# Reading a nanobody's interface with AcrR

The nanobody covers a mostly helical surface of AcrR, a DNA-binding transcriptional repressor from Actinomycetes. Charged side chains near the target's N-terminus lie beside a patch of aromatic and aliphatic ones.

Target sequence: MRLGSHRTVLPTNLAAVPNRSAETRARIQECALKLFARNGYAATRVVDIAAAAGVSHMTFFRHFPTKEDVVLEDPFNPVIADLIAAQPLGLPVLERVRLGLLDSATELPEWAVAQTRERIRLAACEPALRDRFSAHLQATERCIVDRLIEQAADPLTASTATAACLAALRVALLDWGEHGDQTLNERIVAALGVLGPPRAAH

Starting nanobody: QVQLVESGGGLVQAGGSLRLSCAASRSILWLYRMGWYRQAPGKQRELVADIDRDGNTNYADSVKGRFTIARDNAKNTAYLQMNSLKPEDTAVYYCNARPLPPSAPPLWGQGTQVTVSS

Structure prediction before any mutation:
């Protein structure tokens, strides 16, 4: 029973609270990443993560079909899509995607950036994860493309622009994981900069 | 660094209405549960209302039916519509943003004064 602060007291029969599946997913992922850092990725079992997060084994798999998905699934895809959608519609689709991805590297709060760095380090360093990393960018790609199409972008243009930007992003992320001697943001900025408008137009 | 800025406070007659706004300095509201707390002089800070990412709301019993919390993620703003105000609603109102992961630190605004006169 939560009492003593000025907060609303929940009923003693624990009647259903509003759907908080996003918060449960974030708790599971946070607990998993902490256990991976403490005990190692390979040594950490799903049962250990579920216990630390206070969820059942079934609830874990409802959010993450595999242990690998905890690392590889990007919880920030909707924010990335929103940042792309917020770009001026008069810009070419490629620039909207590129600038939205650049904004995600600087607009995300420090805790989200830190979590992303941890996930990328695991994905780059763990053999079981590295080979699957490229496949998980497909979920990010779909999220972005769907949002661009909702804004009336031509589907081929949306798919092409997104694929190009995510290919550049993937190179930056994996390069950072191998070398690790520069900030992740600097590598993202450099890689997406390759796709910028040609300066010859001026 | 994300910052929260409240506005819309002020002096209002009992029975009146105010709308508080909480603007975030970055386009990241989607990552947070947004809330309003209040603190009257000599009292502890108490939750007034919160709203999660999916729009599910929770209200203190003392404000149910009178206050409505909302969020506009596209504008990076959360709102508290306060109707049928009473003198006991007089307090400093604080915007709060709790990150989805439980160990990430919450953000607080500087507060805005709401004064309800008889």
């Amino acid at each position: 029973m939560r009492l003593g602060s000025h907060r609303t007291v929940l009923p003693t029969n624990l009647a259903a609270v509003p759907n908080r599946s996003a918060e449960t997913r974030a708790r599971i992922q946070e607990c998993a990443l902490k256990l991976f850092a403490r005990n190692g990725y390979a040594a950490t079992r799903v049962v250990d993560i579920a216990a630390a997060a206070g969820v059942s084994h079934m609830t874990f798999f409802r959010h993450f079909p595999t242990k690998e998905d905890v690392v590889l699934e990007d919880p920030f895809n909707p924010v990335i899509a929103d940042l792309i959608a917020a770009q001026p519609l008069g810009l070419p689709v490629l620039e909207r995607v590129r600038l939205g991805l650049l904004d995600s590297a600087t607009e995300l709060p420090e805790w989200a950036v830190a979590q992303t760095r941890e996930r990328i380090r695991l994905a780059a360093c763990e053999p079981a994860l590295r080979d699957r990393f490229s496949a998980h960018l497909q979920a990010t790609e779909r999220c972005i493309v769907d949002r661009l199409i909702e804004q009336a972008a031509d589907p081929l243009t949306a798919s092409t622009a997104t694929a190009a930007c995510l290919a550049a992003l993937r190179v930056a992320l994996l390069d950072w994981g191998e070398h690790g001697d520069q900030t992740l943001n600097e590598r993202i900025v450099a890689a997406l900069g390759v796709l910028g408008p040609p300066r010859a137009a001026h | 660094q994300v910052q929260l800025v409240e506005s819309g406070g002020g002096l209002v007659q009992a029975g009146g209405s105010l709308r508080l706004s909480c603007a975030a300095s970055r386009s990241i509201l989607w990552l947070y549960r947004m809330g309003w707390y209040r603190q009257a002089p000599g009292k502890q800070r108490e939750l007034v209302a919160d709203i999660d990412r999916d729009g599910n709301t929770n209200y203190a019993d003392s404000v149910k039916g009178r206050f409505t919390i909302a969020r506009d993620n596209a504008k990076n703003t959360a709102y508290l519509q306060m109707n049928s105000l009473k003198p006991e609603d007089t307090a400093v109102y604080y915007c709060n943003a709790r990150p989805l992961p439980p160990s990430a630190p919450p953000l607080w605004g500087q507060g805005t004064q709401v004064t309800v006169s008889s």

Numbering runs sequentially along each chain, with no antibody scheme. All structures and outcomes here come from computational prediction of the interface, and none is measured. Each mutant is built on the template, the best design so far, and compared with it. Changes are always in the binder.

## CDR1 and the hydrophobic patch

The first mutant combines S27G and L31G in CDR1. S27 only grazes target V79, L83 and E107, whereas L31 nestles among target F76, V79, P109 and W111. Computed binding goes down. G27 just brushes target E107, G31 just brushes W111, and the binder moves, taking its R26 off E107. Stripping leucine from a hydrophobic patch is a plausible cause, but both glycines may also loosen the loop, and their effects cannot be separated.

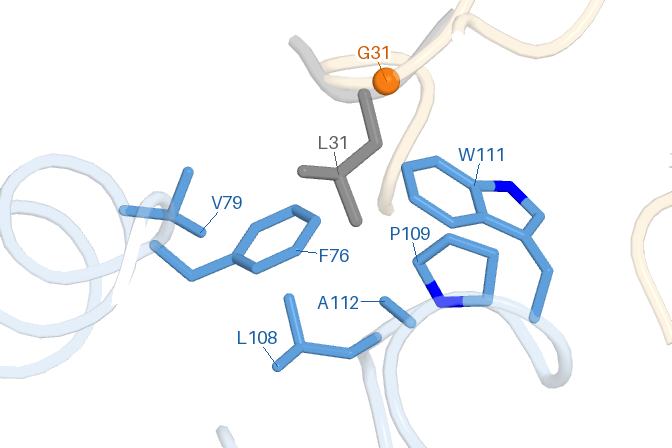
L31G beside target F76, V79, P109 and W111, with the old side chain gray, the new one orange and target residues blue. In every panel, a dashed line is a polar contact in that particular model; the description keeps to bonds found in a majority of the models.

## CDR2 and the target's N-terminal region

Next come T57Y in CDR2 and P106D in CDR3, where neither original residue has a steady target contact. This mutant comes out ahead in the prediction and becomes the template. The binder settles a little differently, with Y57 skimming target A15 and its D106 making no lasting contact. These contacts do not explain the gain, and neither change can be credited alone.

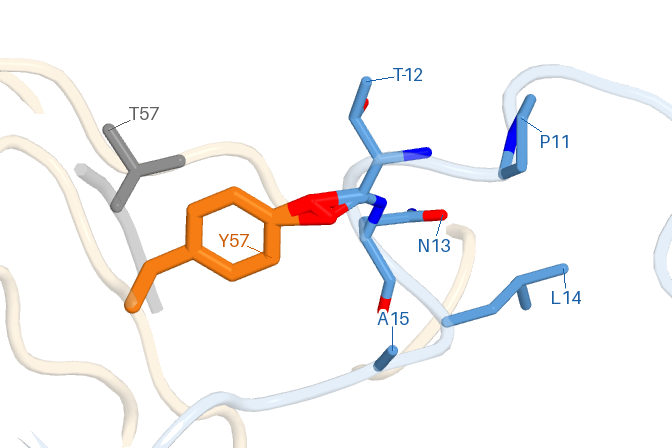
T57Y near the target stretch from P11 to A15.

D52K reverses the charge of a CDR2 residue that lightly touches target N19 and E23. It is predicted to diminish binding sharply, and the template stays. No reliable binding arrangement emerges. Lysine might seem a natural partner for E23, but its length may be hard to accommodate, or its charge may be unwelcome near target R20.

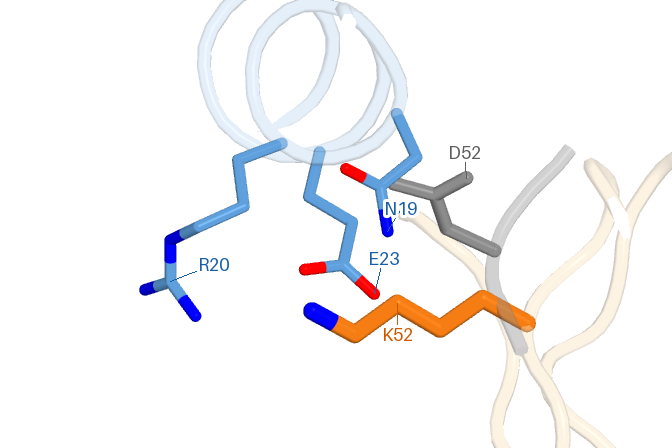
D52K with target N19, R20 and E23.

Y57E replaces the tyrosine that skims target A15. The change is expected to enhance affinity, so the template now carries E57 and D106. E57 itself has no persistent target contact. The binder repositions, however, bringing its D54 against target N19 and R20, and its D52 near the like-charged E23. The benefit is probably indirect, perhaps from a better-seated CDR2.

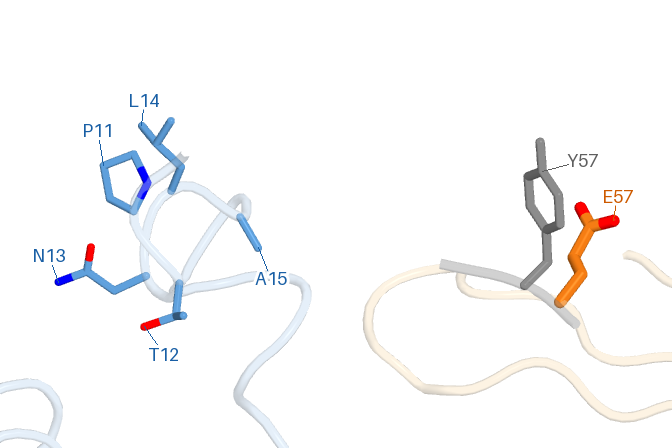
Y57E alongside target residues P11 to A15.

## CDR3 and its CDR2 neighbour

In CDR3, P99 rests against target W111. With P99R, computed binding goes down steeply, and the prediction cannot place the binder with any certainty. Proline offers the indole ring a compact nonpolar surface and restrains the loop's backbone. A long, charged arginine probably serves neither role well.

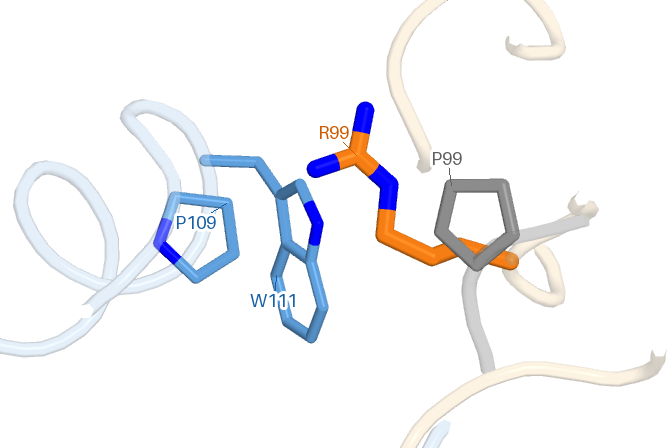
P99R near target P109 and W111, with the mutant laid onto the template's pose.

D52E lengthens the binder's aspartate, which lies close to the negative charge of target E23, by one methylene. The mutant comes out far behind in the prediction. E52 meets target N19 and hydrogen-bonds to it, but remains near E23. As the binder moves, its Y32 leaves target P109, R53 leaves A22, and D54 leaves R20. Since longer side chains of either charge fare poorly at 52, size may be the constraint. A new hydrogen bond need not repay the contacts it displaces.

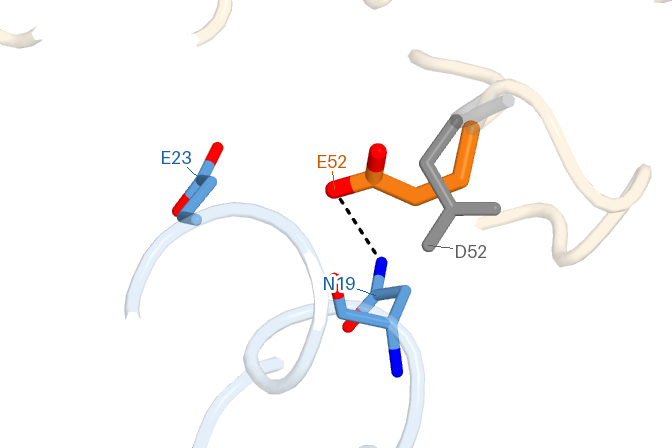
D52E with target N19 and E23, the template laid onto the mutant's pose.

S103N alters a CDR3 serine that hydrogen-bonds to target E30 and K34, with its backbone also bonding to E30. This is expected to reduce affinity greatly. N103 retains only faint contact with either partner. The displaced binder gains contacts with target A22, E23 and A26, but its Y32 loses P109 and D54 loses N19 and R20. Asparagine is polar too, yet its larger amide probably cannot reproduce the geometry of serine's hydroxyl.

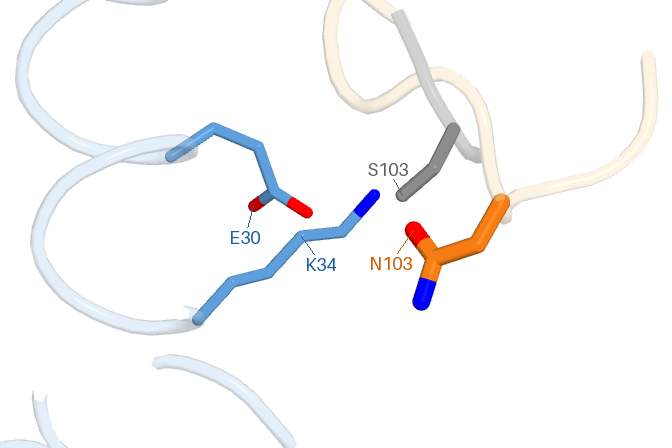
S103N facing target E30 and K34.

## The CDR1 face and target W111

S27K puts a positive charge where the binder's serine grazes target V79 and E107. Computed binding falls. K27 makes only glancing contact with target V79, A86 and E107, forming no salt bridge. Binder R26 gains a hydrogen bond to the backbone of target L108. However, binder W30 loses the template's hydrogen bond to target D82, while D54 loses both its contact with R20 and its bond to the S21 backbone. These losses may outweigh the gain.

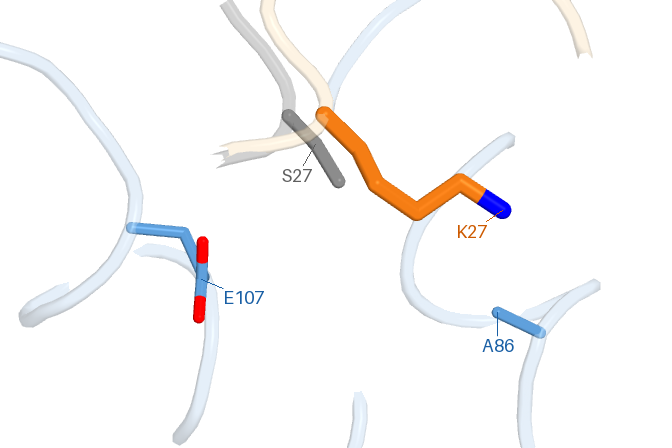
S27K near target A86 and E107.

L31W enlarges the binder residue lodged among target F76, V79, P109 and W111. The prediction puts this mutant far behind. W31 keeps P109 and W111 and reaches target P75, but gives up F76 and V79. Binder D52 picks up target R20, while W30 loses its bond to D82 and D54 separates from N19 and R20. The patch appears to need a particular shape, which added hydrophobic bulk does not supply.

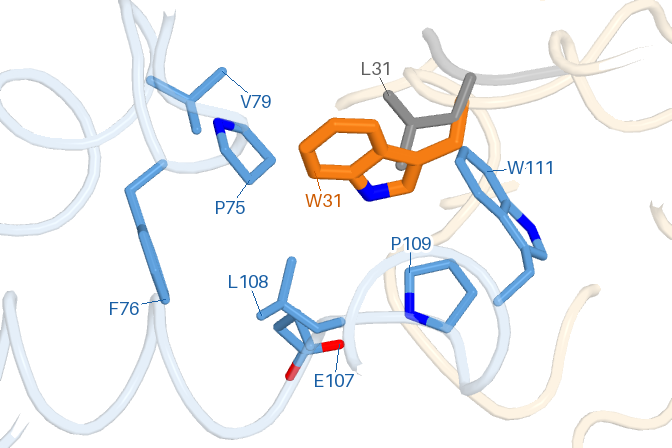
L31W amid target P75, F76, V79, P109 and W111.

Y32L and P99I arrive together. Binder Y32 lies against target P109 and hydrogen-bonds to W111, the ring that P99 also touches. The pair is predicted to diminish binding severely. The nanobody adopts a different pose, with L32 against target E23 and A26, and I99 lacking any steady partner. Removing both the tyrosine hydroxyl and the proline ring probably undoes the fit around W111, though each change's share is unknown.

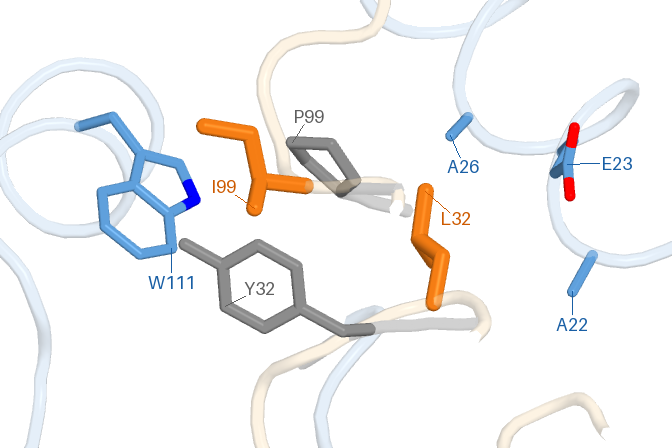
Y32L and P99I with target A22, E23, A26 and W111, the template laid onto the mutant's pose.

## From the E107 rim to the N-terminal helix

R26N shortens a CDR1 side chain that leans on target E107. This change is expected to reduce affinity. N26 hardly reaches E107, and the binder slips, losing W30's hydrogen bond to target D82 and D54's contact with target R20. A short polar side chain may offer too little surface to steady this edge.

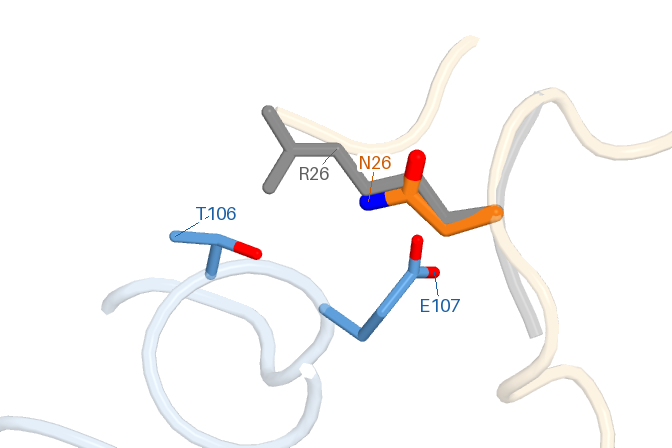
R26N next to target T106 and E107.

The next mutant joins L31M with S103G. The leucine sits among target F76, V79, P109 and W111, and the serine bonds to target E30 and K34. Computed binding drops sharply, and no dependable pose is found. Methionine is more flexible than leucine and glycine has no hydroxyl, so two anchors may weaken at once. Neither change can be blamed alone.

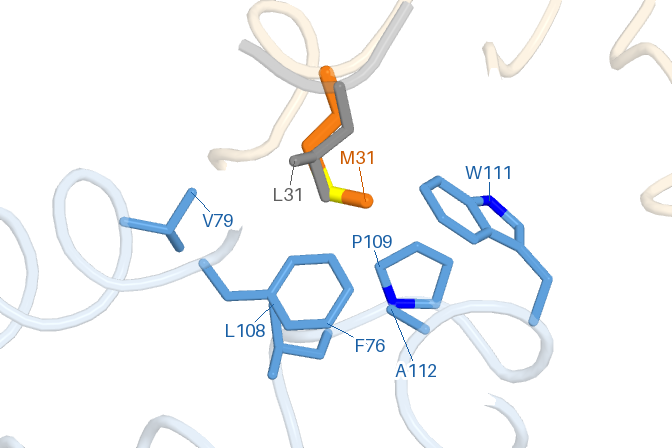
L31M among target F76, V79, P109 and W111, with the mutant laid onto the template's pose.

D54G removes a CDR2 side chain that contacts target N19 and R20 and hydrogen-bonds to the backbone of S21 and A22. The mutant comes out well behind in the prediction, by a large margin, with its placement unresolved. Aspartate is well suited to accepting bonds from exposed backbone NH groups near the start of a helix, and that is probably the role lost here.

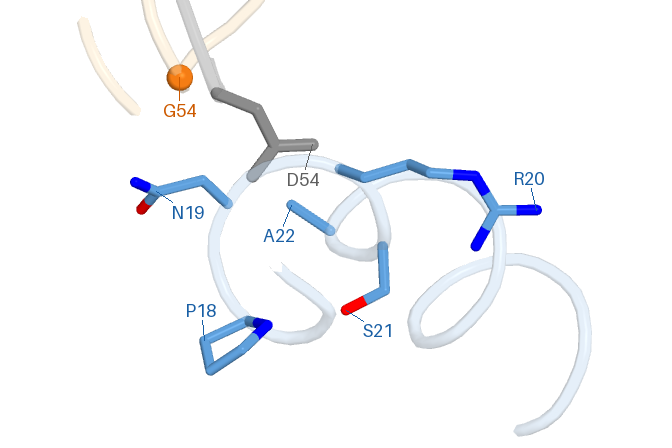
D54G by target residues P18 to A22, with the mutant laid onto the template's pose.

R26L makes the binder residue resting on target E107 nonpolar. Computed binding is essentially unchanged, and the template keeps arginine. L26 lies against E107 as well. Taken with R26N, this suggests that the position contributes through its hydrocarbon surface, with positive charge dispensable.

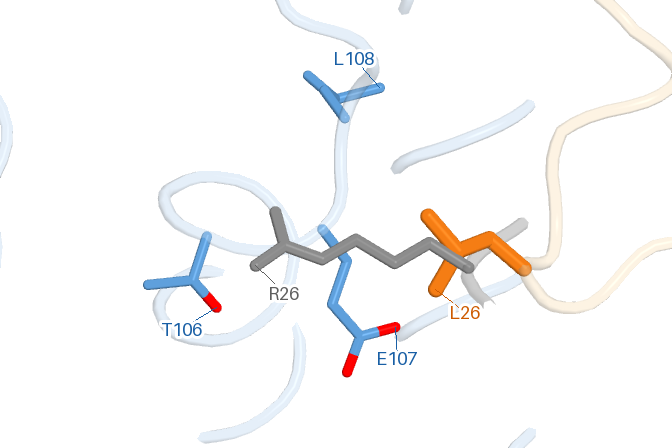
R26L beside target T106, E107 and L108.

D54L places leucine where the binder's aspartate meets target N19 and R20 and the S21 and A22 backbone. It is expected to reduce affinity drastically, and again no trustworthy pose results. Leucine fills space but has no side-chain hydrogen-bond acceptor. Together with D54G, this points to the carboxylate as the feature that matters.

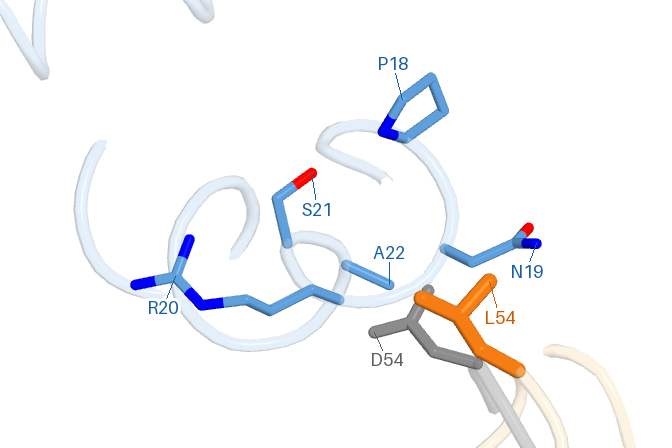
D54L near target N19, R20, S21 and A22, with the mutant laid onto the template's pose.

## What the AcrR surface asks for

The best design is the template carrying T57E and P106D. It comes out far ahead of the starting nanobody in the prediction, with a confidently modelled interface.

Final nanobody: QVQLVESGGGLVQAGGSLRLSCAASRSILWLYRMGWYRQAPGKQRELVADIDRDGNENYADSVKGRFTIARDNAKNTAYLQMNSLKPEDTAVYYCNARPLPPSAPDLWGQGTQVTVSS

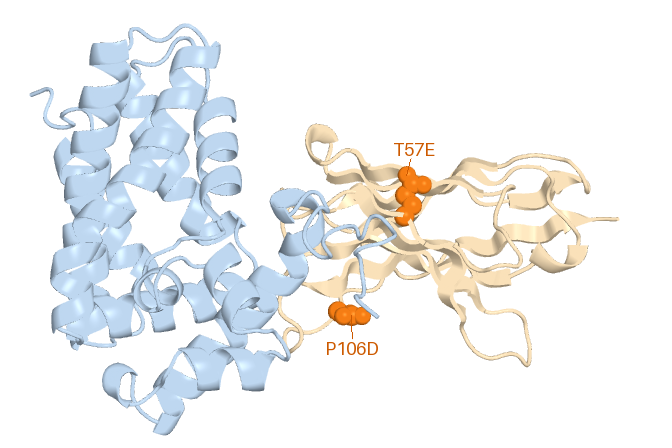
The final complex, with the target pale blue, the binder pale orange and side chains that differ from the start as orange spheres.

The predictions favor a binder that holds three sites. The hydrophobic patch of target F76, V79, P109 and W111 suits leucine at binder position 31, supported by Y32 and P99 around W111, and by W30 bonding to target D82. Target E30 and K34 suit a small hydroxyl at binder position 103. The target backbone at S21 and A22 suits aspartate at binder position 54, while binder R33 forms a salt bridge with nearby E23.

At the edges, the predictions accept arginine or leucine at binder position 26 and prefer glutamate to tyrosine at 57. Binder D106 accompanies a gain but is never tested alone. They disfavor longer side chains at 52, asparagine at 26 or 103, lysine at 27, tryptophan at 31, arginine at 99 and loss of the carboxylate at 54.